An aspartate on a short loop, with a glutamate just before it and another aspartate just after the neighbouring threonine, marks the most acidic corner of this binding site. It belongs to a DUF5666 domain-containing protein from Thermodesulfobacteriota, and the binder is a nanobody of 113 residues. Nothing here has been measured in a laboratory: the structures are computed, and each effect is judged from a prediction of the interface.

Target sequence: MTETTTIRGIVIPVAWDEKGDVISVAIATYQEEKYLVADSSTGRRLISLLKKSVAVEGVIKDEDTDKIIYAKTIRIDQYGTQDTGRKTNQINGK

Starting nanobody: QVQLQESGGGLVQPGGSLRLSCAASGTSSRLVAMGWYRQAPGKERELVASILADGSIKYAESVEGRFTISRDNVKNTLYLQMNSLKPEDTAMYYCRDKLSDSWGQGTQVTVSS

Here is the predicted structure of the unmutated complex.
């Protein structure tokens, strides 16, 4: 049974190629947990979102104490939340 | 995609040593979350050693102190140095890239007198 979880945090780099370009990322949460982003087409899109606050929905697996998220959807949390709900990308709350 | 190719297995006497290699190719990868796993006949595949994302290393209790995992990012290769080998270490050994969930074909290690 495949259940998804949404995690929220900041996109951080975890691997670089020979030129110094980021090739793998993780999501760092407020609780200082780090979720490695699995190599998939959806997960690779997070590389362009370095330093952004995001909400990532996906399946989480523990692999030898590494936590890995297989991303299904990505939402960028933007500043400001309007209670009207027109455009809401939240970081830390509401 | 990442392709993984193991080598270095073979037949060795108890107490002997082997060094396994896992060459990674395809996508440019820095071998961030890699591991060695093994499967003996009739048993489930089990972790032997892994390099975690934070750079720390985890070993199965049965191999700690005897096996050493390492990587060479220039050669894009993961290693497993196996010392003081025991008959219980006999298994097919697999390299894995956890982020892509890619496995190598395996290399056989047989420890027998």
């Amino acid at each position: 049974m495949t259940e998804t979880t949404t995690i929220r945090g900041i996109v951080i780099p975890v691997a670089w190629d020979e030129k110094g370009d980021v090739i793998s990322v993780a999501i760092a949460t407020y609780q200082e947990e780090k979720y490695l982003v699995a190599d998939s087409s959806t997960g690779r899109r997070l590389i362009s979102l370095l330093k952004k606050s995001v909400a990532v929905e996906g399946v989480i697996k523990d692999e030898d104490t590494d936590k890995i998220i297989y991303a299904k959807t990505i939402r960028i949390d933007q500043y400001g939340t309007q209670d009207t709900g027109r455009k809401t990308n939240q970081i830390n709350g509401k | 995609q990442v392709q993984l190719q193991e080598s270095g297995g073979g037949l060795v006497q108890p107490g002997g040593s082997l060094r396994l290699s896992c060459a990674a190719s395809g996508t440019s990868s820095r071998l961030v979350a890699m591991g060695w796993y093994r499967q003996a006949p009739g048993k489930e595949r089990e972790l032997v050693a892994s390099i975690l994302a934070d750079g720390s290393i985890k070993y199965a209790e049965s191999v700690e102190g005897r096996f050493t995992i390492s990587r060479d990012n220039v050669k894009n290769t993961l290693y497993l140095q196996m010392n003081s080998l025991k008959p219980e270490d006999t298994a097919m050994y697999y390299c894995r890239d956890k982020l892509s969930d890619s496995w190598g074909q395996g290399t056989q290690v047989t420890v027998s007198s």

Residues are numbered sequentially along each chain, without an antibody numbering scheme. At the start, the nanobody's framework residues Tyr37 and Leu47 lie against the target's Asp64, while Arg96 and Lys98 of CDR3 form salt bridges with the acidic corner. The binder's Val32, Ala53 and Leu99 meet nonpolar residues on the target's strands. Each step alters the template, meaning the best design so far, and is compared with it.

The first step combines S28G in CDR1 with A53S in CDR2. Ser28 only grazes the target's Ile23, while Ala53 rests on its Leu36 and makes a backbone hydrogen bond to its Asp66. Predicted affinity is essentially unchanged, so the template stays. Gly28 remains peripheral, and Ser53 keeps the alanine's contacts while adding a hydrogen bond to Asp66. That bond may do little more than replace one with water.

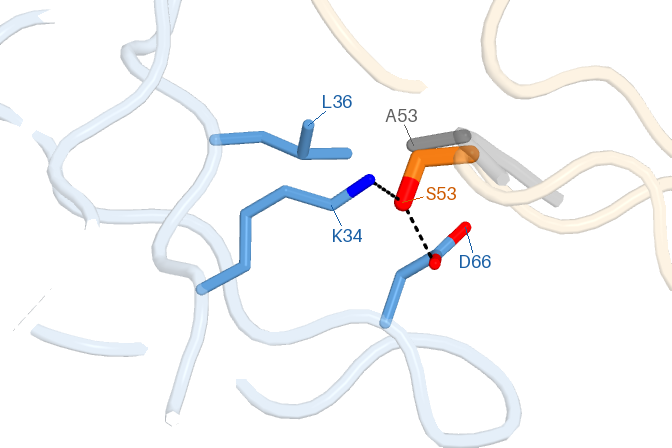
A53S beside the target's Leu36 and Asp66, with the old side chain in gray, the new one in orange and target residues in blue. Here and below, any dashes link polar atoms that lie close in one sampled model; some don't hold up in repeat predictions, and the text doesn't count them.

Next comes R30V, which replaces a CDR1 arginine that lightly brushes the target's Ile23. Predicted affinity holds about level, and the change is not kept. Val30 settles against the target's Ala15 and Ile23, a chemically suitable match that is apparently too modest to matter.

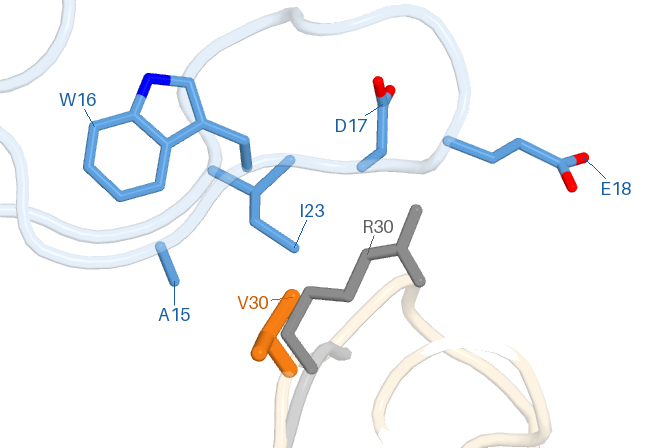
R30V near the target's Ala15, Asp17 and Ile23.

S50N and K98V are then made together. Ser50 in CDR2 has only a marginal contact with the target's Asp64, whereas Lys98 forms salt bridges with both Asp64 and Asp66. Predicted affinity decreases, and the variant cannot be placed reliably on the target. Removing a positive charge from between the carboxylates is the likelier cause, although Asn50 may share the blame.

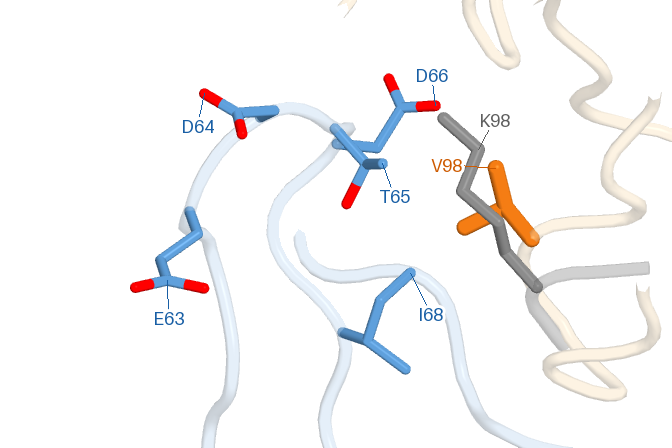
K98V with the target's Glu63, Asp64 and Asp66.

The following step pairs V32Y with K98R. Val32 in CDR1 sits against the target's Ala15, and Lys98 again starts from its salt bridges. The result is a decrease in predicted affinity, with no dependable model of the complex. Arginine preserves the charge, but its broad tip may fit differently, and tyrosine may be too bulky for the valine's place.

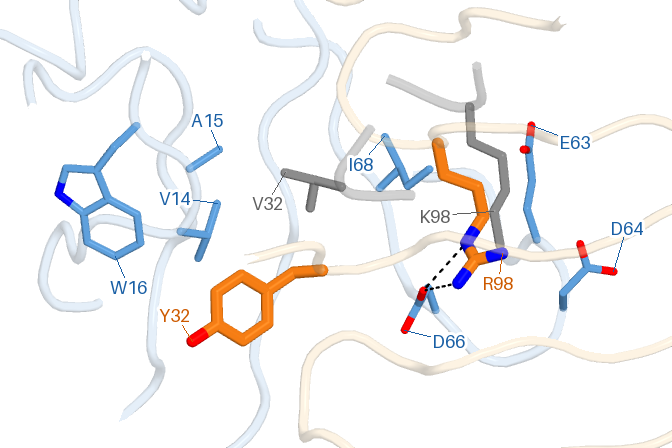
V32Y and K98R with the target's Ala15, Asp64 and Asp66.

Still on the starting design, I57T is joined by D101F. Ile57 in CDR2 has no consistent contact with the target, and Asp101 in CDR3 just reaches the target's Tyr70. Predicted affinity increases, and this variant becomes the template.

Phe101 lies across the target's Ala38, Lys61 and Ile68, and the binder's Lys98 now also leans on the target's Glu63. An aromatic ring suits a patch made of small or branched hydrocarbon groups and the stem of a lysine, and the change also removes a negative charge near an acidic surface. Since Thr57 stays clear of the target, Phe101 is the probable source of the gain, though it is not tested alone.

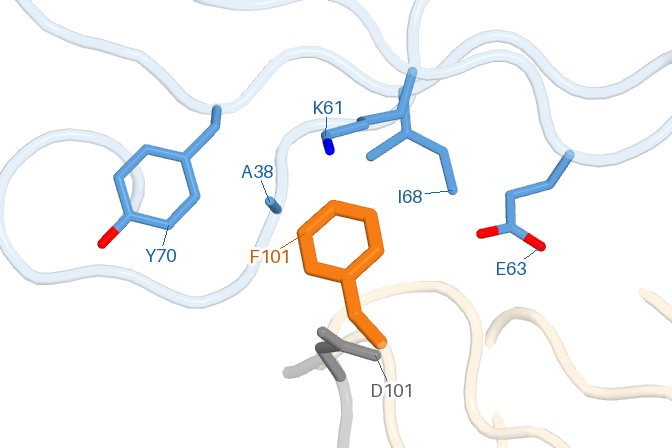
D101F among the target's Ala38, Lys61, Ile68 and Tyr70.

A53R revisits CDR2, where Ala53 in the present template makes only a glancing contact with the target's Val14. With this single change predicted affinity increases, and Arg53 is carried forward.

The arginine extends along the target's Ala15 and Ile23 and hydrogen bonds to the backbone of its Trp16. Length probably explains why it helps where serine did not, since the stem can cover nonpolar surface while the tip reaches a polar partner. The gain comes even though the binder's Asp97 now sits near the target's like-charged Asp39.

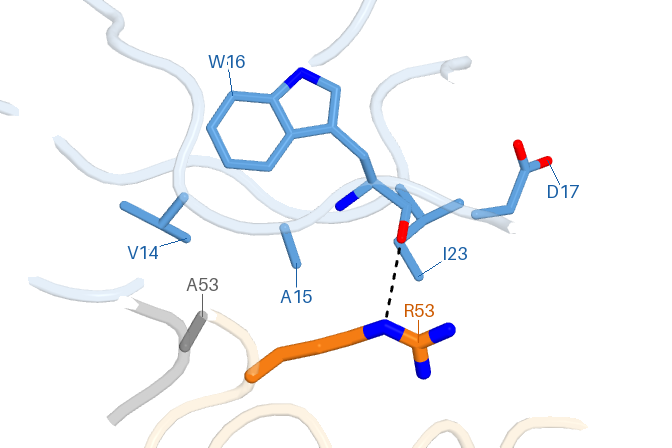
A53R with the target's Ala15, Trp16 and Ile23.

S100G removes the side chain of a CDR3 serine that skims the target's Asp39. Predicted affinity decreases sharply, and the template is retained. Gly100 skims Asp39 much as before, but Lys98 no longer leans on the target's Glu63. The binder's Arg30 also rearranges, bonding to the target's Asp39 and Ile23 backbone while approaching its positively charged Arg44. The local contact does not explain so large a loss; glycine may loosen the loop and unsettle the wider fit.

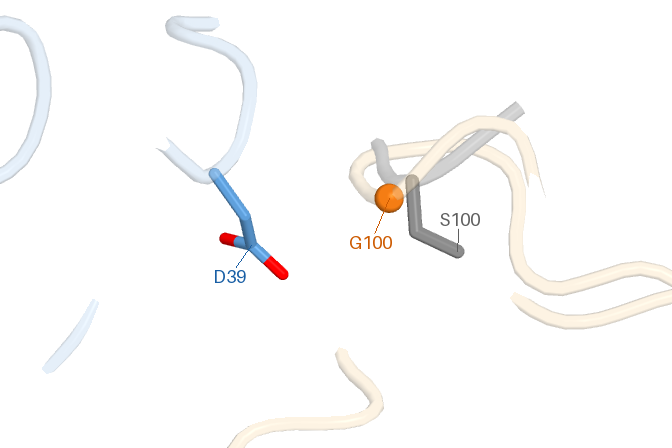
S100G next to the target's Asp39.

The next step makes K58F and R96T. Lys58 in CDR2 rests against the target's Thr65, and Arg96 forms a salt bridge with its Glu63. A large decrease in predicted affinity follows, and the nanobody finds no convincing position. Both changes remove positive charge facing the acidic corner, and threonine cannot replace the salt bridge, so either could be responsible.

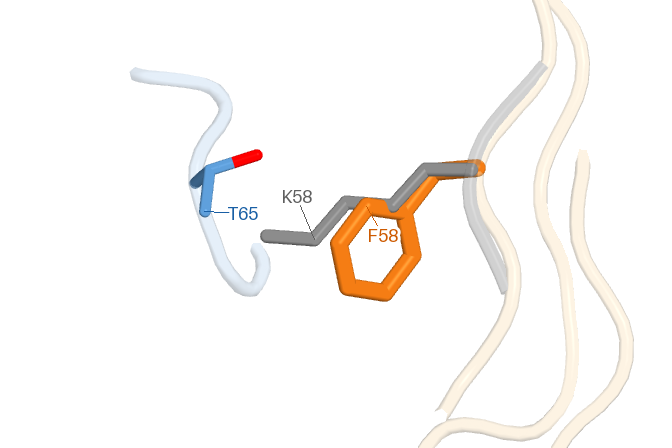
K58F near the target's Thr65, with the variant laid onto the template's pose.

K58N is tried with K98R. Lys58 again gives up its place against the target's Thr65, while Lys98 lies along the target's Glu63 and bridges its Asp64 and Asp66. Predicted affinity decreases steeply. Asn58 hardly reaches Thr65, and Arg98 keeps the bridge to Asp66 and bonds to the Glu63 backbone but loses the bridge to Asp64. Weaker contact on both sides of the acidic loop plausibly accounts for the loss.

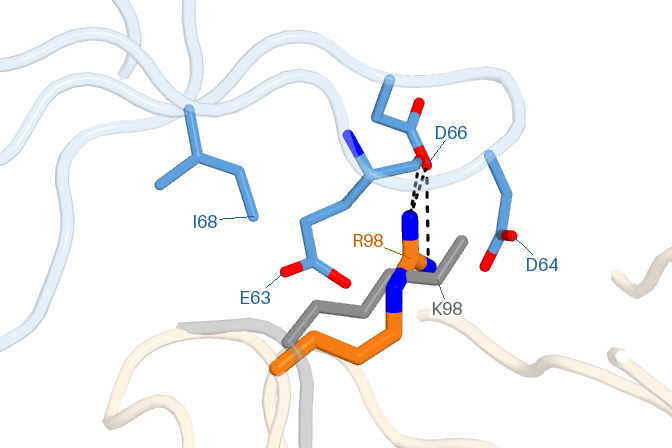
K98R with the target's Glu63, Asp64 and Asp66.

R96K, made alone, exchanges one basic residue for another at the salt bridge to the target's Glu63. Predicted affinity decreases, so the arginine stays. Lys96 still forms the bridge, but the binder's Lys98 loses its close contact with Glu63. Charge alone therefore seems insufficient: the longer reach and flat, hydrogen-bonding tip of arginine may hold the glutamate where both binder residues can use it.

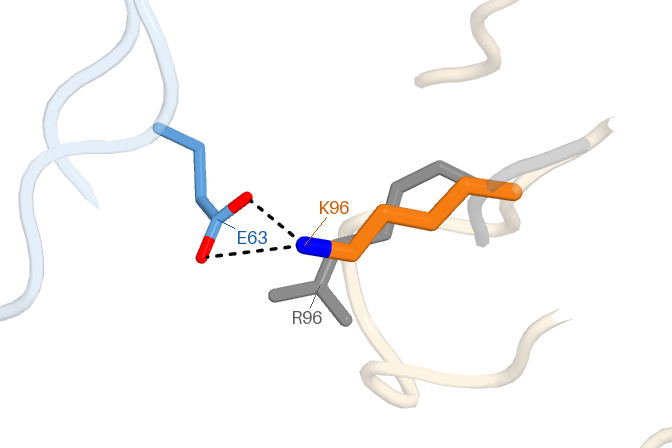
R96K facing the target's Glu63.

R96L and F101W alter both ends of the CDR3 contact stretch. Arg96 pairs with the target's Glu63, and Phe101 covers its Ala38, Lys61 and Ile68. Here predicted affinity decreases greatly, leaving no trustworthy arrangement to inspect. Leucine cannot pair with a carboxylate, which may be explanation enough. Whether the patch could accept tryptophan remains open.

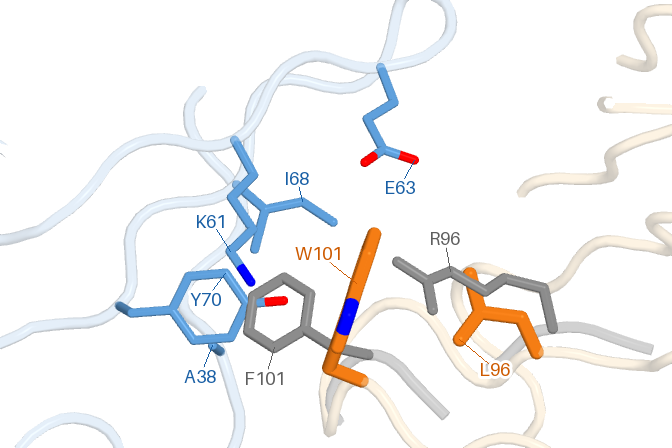
R96L and F101W with the target's Ala38, Lys61, Glu63 and Ile68.

Another step combines L52N with L99I. Leu52 in CDR2 lies at the fringe of the target's Leu36 and Asp66. Leu99 nestles among the target's Leu36, Ala38 and Ile68, and its backbone hydrogen bonds to that of Asp39. The decrease in predicted affinity is large, and the binding mode becomes uncertain. Isoleucine branches closer to the backbone than leucine and might disturb both packing and bond, but Asn52 could also contribute.

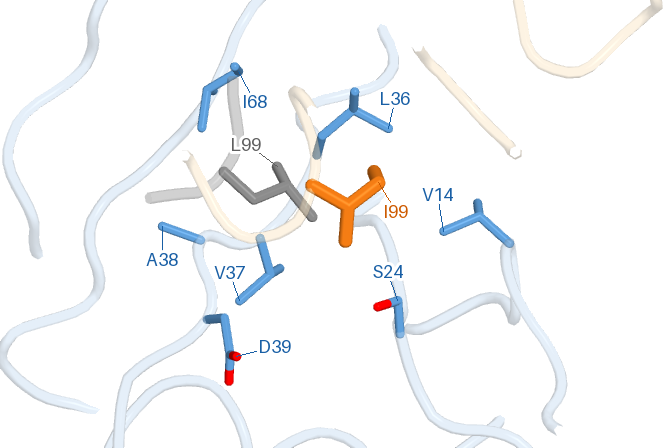
L99I with the target's Leu36, Ala38, Asp39 and Ile68.

V32W and L99N follow. Val32 touches the target's Ala15 and Ser24, and Leu99 occupies the nonpolar spot just described. Predicted affinity decreases markedly, and no reliable complex emerges. Tryptophan may crowd a space suited to valine, while asparagine would put a polar amide among hydrocarbon side chains. The two effects cannot be separated.

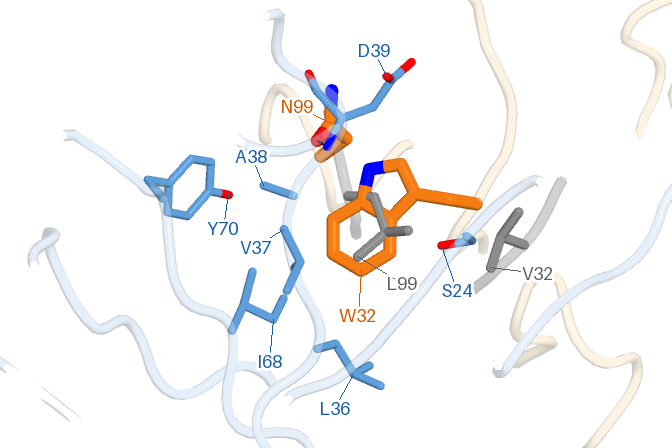
V32W and L99N with the target's Ser24, Leu36, Ala38 and Ile68.

K58Q is then paired with K98R, replacing the lysine against the target's Thr65 and the lysine that bridges its Asp64 and Asp66. This brings a large decrease in predicted affinity. Gln58 keeps the contact with Thr65 and adds a hydrogen bond to it. Arg98 bonds to the Glu63 backbone and forms salt bridges with Glu63 and Asp66, yet again misses Asp64. That recurring omission suggests lysine fits this loop better, although the charge at binder position 58 is lost in both variants too.

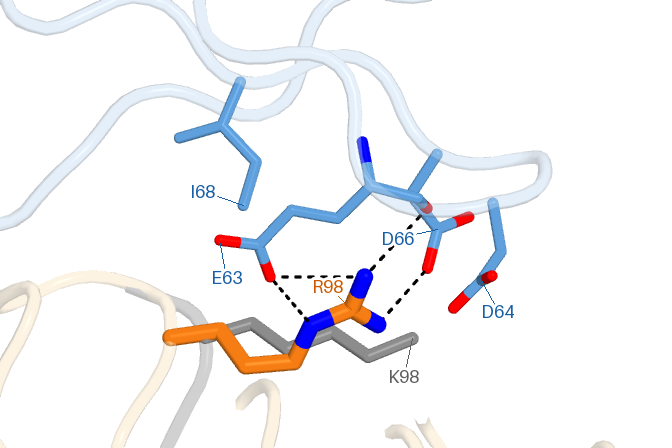
K98R among the target's Glu63, Asp64, Asp66 and Ile68.

V32L and L99I exchange hydrophobic residues for close relatives. Val32 lies against the target's Ala15 and Ser24, and Leu99 against its Leu36, Ala38 and Ile68. Predicted affinity decreases substantially, and the variant has no well-defined position on the target. As both replacements are nonpolar, shape probably matters at one or both sites.

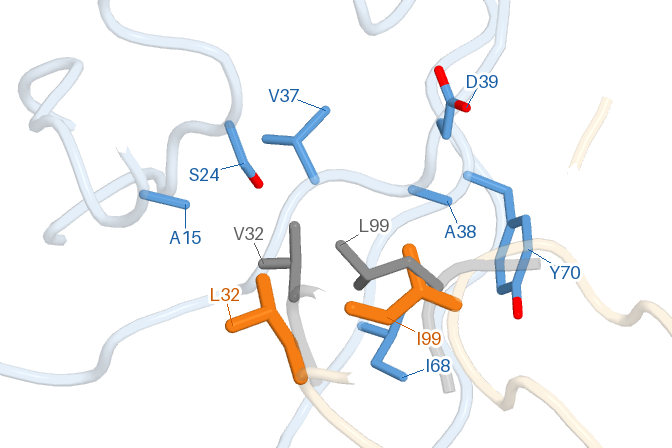
V32L and L99I with the target's Ala15, Ser24, Ala38 and Ile68.

L99P changes only the leucine, with its nonpolar contacts and its backbone bond to the target's Asp39. Predicted affinity decreases severely, and the docking becomes unreliable. Proline lacks a backbone amide hydrogen, constrains the loop and cannot reach as far as leucine, so it may spoil bond and packing together. This loss can be assigned to position 99 alone.

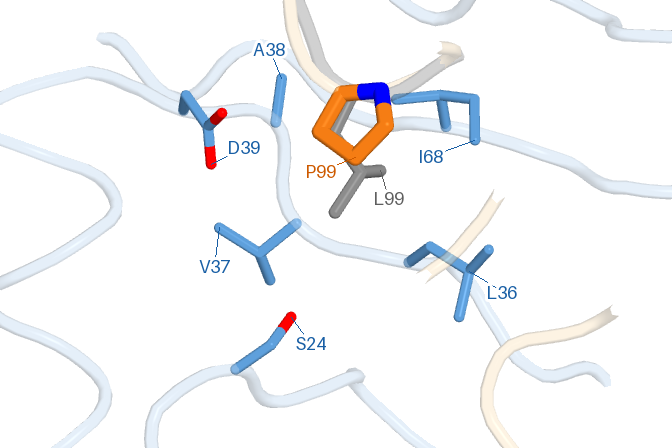
L99P near the target's Leu36, Asp39 and Ile68, with the variant laid onto the template's pose.

The next pair is A33L and S100R. Ala33 in CDR1 has a faint contact with the target's Leu36, as Ser100 does with its Asp39. Predicted affinity increases, and both changes enter the template.

Leu33 reaches the target's Asp66, while Arg100 lies along its Asp39 and forms a salt bridge with it. The binder's Asp97 is no longer close to that aspartate. In CDR1, Arg30 gains a salt bridge with the target's Asp17, and Val32 reaches its Ile23. Some packing is given up, between Lys58 and the target's Thr65 and between Leu99 and its Leu36. Better charge matching around Asp39 is a plausible reason for the gain, but neither change is isolated.

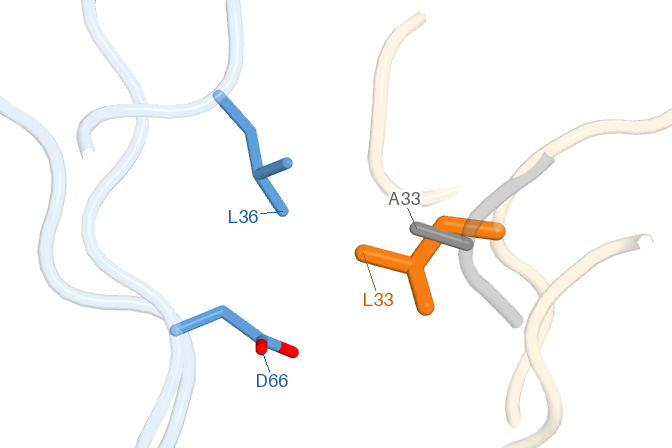
A33L with the target's Leu36 and Asp66.

L33R and R100P alter the same positions, where Leu33 now touches the target's Asp66 and Arg100 pairs with its Asp39. Predicted affinity decreases heavily, with no credible placement of the nanobody. Proline removes the salt bridge and may distort the backbone beside Leu99. Arg33 might complement an aspartate, but it could equally crowd the nearby Lys98.

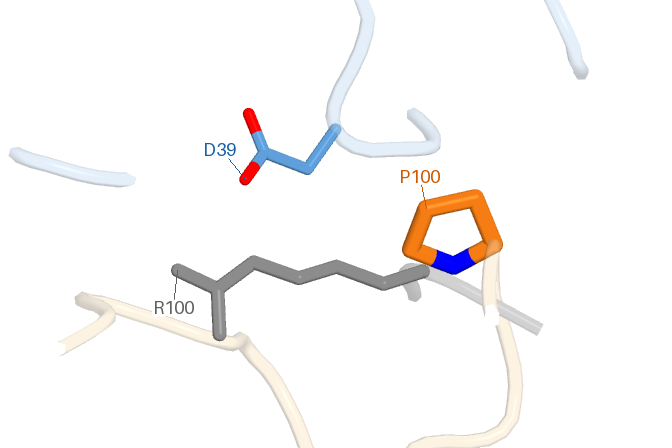
R100P by the target's Asp39, with the variant laid onto the template's pose.

R30F is combined with L99V. Arg30 lies against the target's Asp17 and Ile23 and forms a salt bridge with the former. Leu99 touches the target's Ile68 and keeps its backbone bond to Asp39. There is a large decrease in predicted affinity, and the complex cannot be modelled with confidence. Phenylalanine forfeits the charge pair and valine shortens the reach toward Ile68; either may matter.

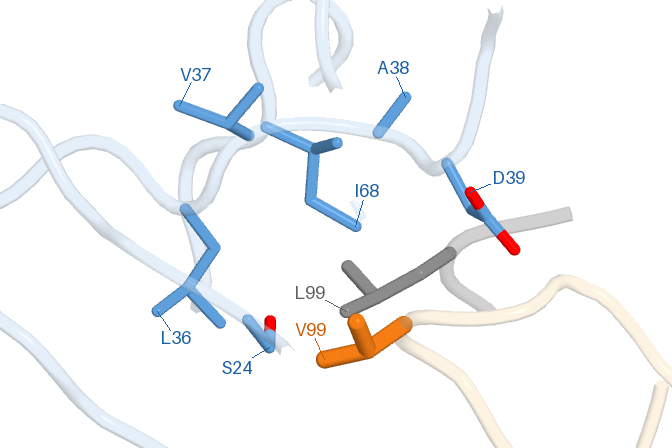
L99V with the target's Ala38, Asp39 and Ile68.

The best design overall is thus the template carrying A33L, A53R, I57T, S100R and D101F. Its predicted affinity is far higher than that of the starting nanobody, and its interface is modelled with confidence.

Final nanobody: QVQLQESGGGLVQPGGSLRLSCAASGTSSRLVLMGWYRQAPGKERELVASILRDGSTKYAESVEGRFTISRDNVKNTLYLQMNSLKPEDTAMYYCRDKLRFSWGQGTQVTVSS

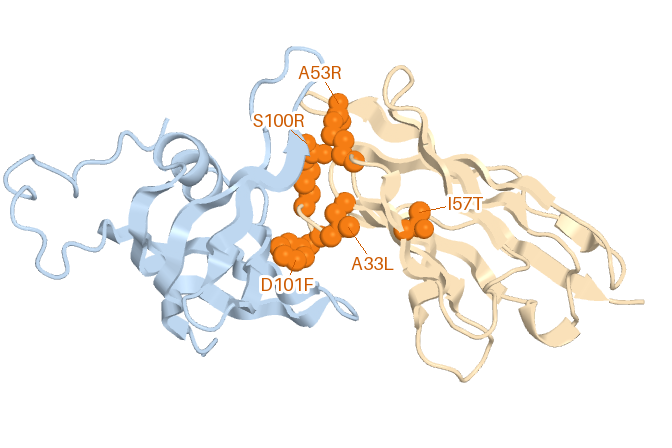
The final complex, with the target in pale blue, the binder in pale orange and side chains that differ from the start as orange spheres.

The predictions favor a binder that meets this target's carboxylates with well-placed positive charges. The binder's Arg96 pairs with the target's Glu63, Lys98 with Asp64 and Asp66, Arg100 with Asp39, and Arg30 with Asp17. Lys58 hydrogen bonds to the target's Thr65 and also pairs with Asp66, while the framework's Tyr37 and Leu47 hold Asp64. Arginine is favored over lysine at position 96, and lysine appears preferable at 98, although that position is only changed in company.

Between the charges, the predictions favor closely fitted nonpolar contact. The binder's Phe101 covers the target's Ala38, Lys61, Ile68 and Tyr70, and Leu99 meets Ile68 while bonding to the Asp39 backbone. Val32 and the long stem of Arg53 lie over the target's Ala15 and Ile23, with the arginine also reaching the Trp16 backbone, and Leu33 rests against Asp66. The predictions argue most directly against proline at binder position 99, glycine at 100 and lysine at 96. Paired changes also caution against larger residues at 32, other replacements for Leu99, and removing positive charge from the face that meets the acidic corner.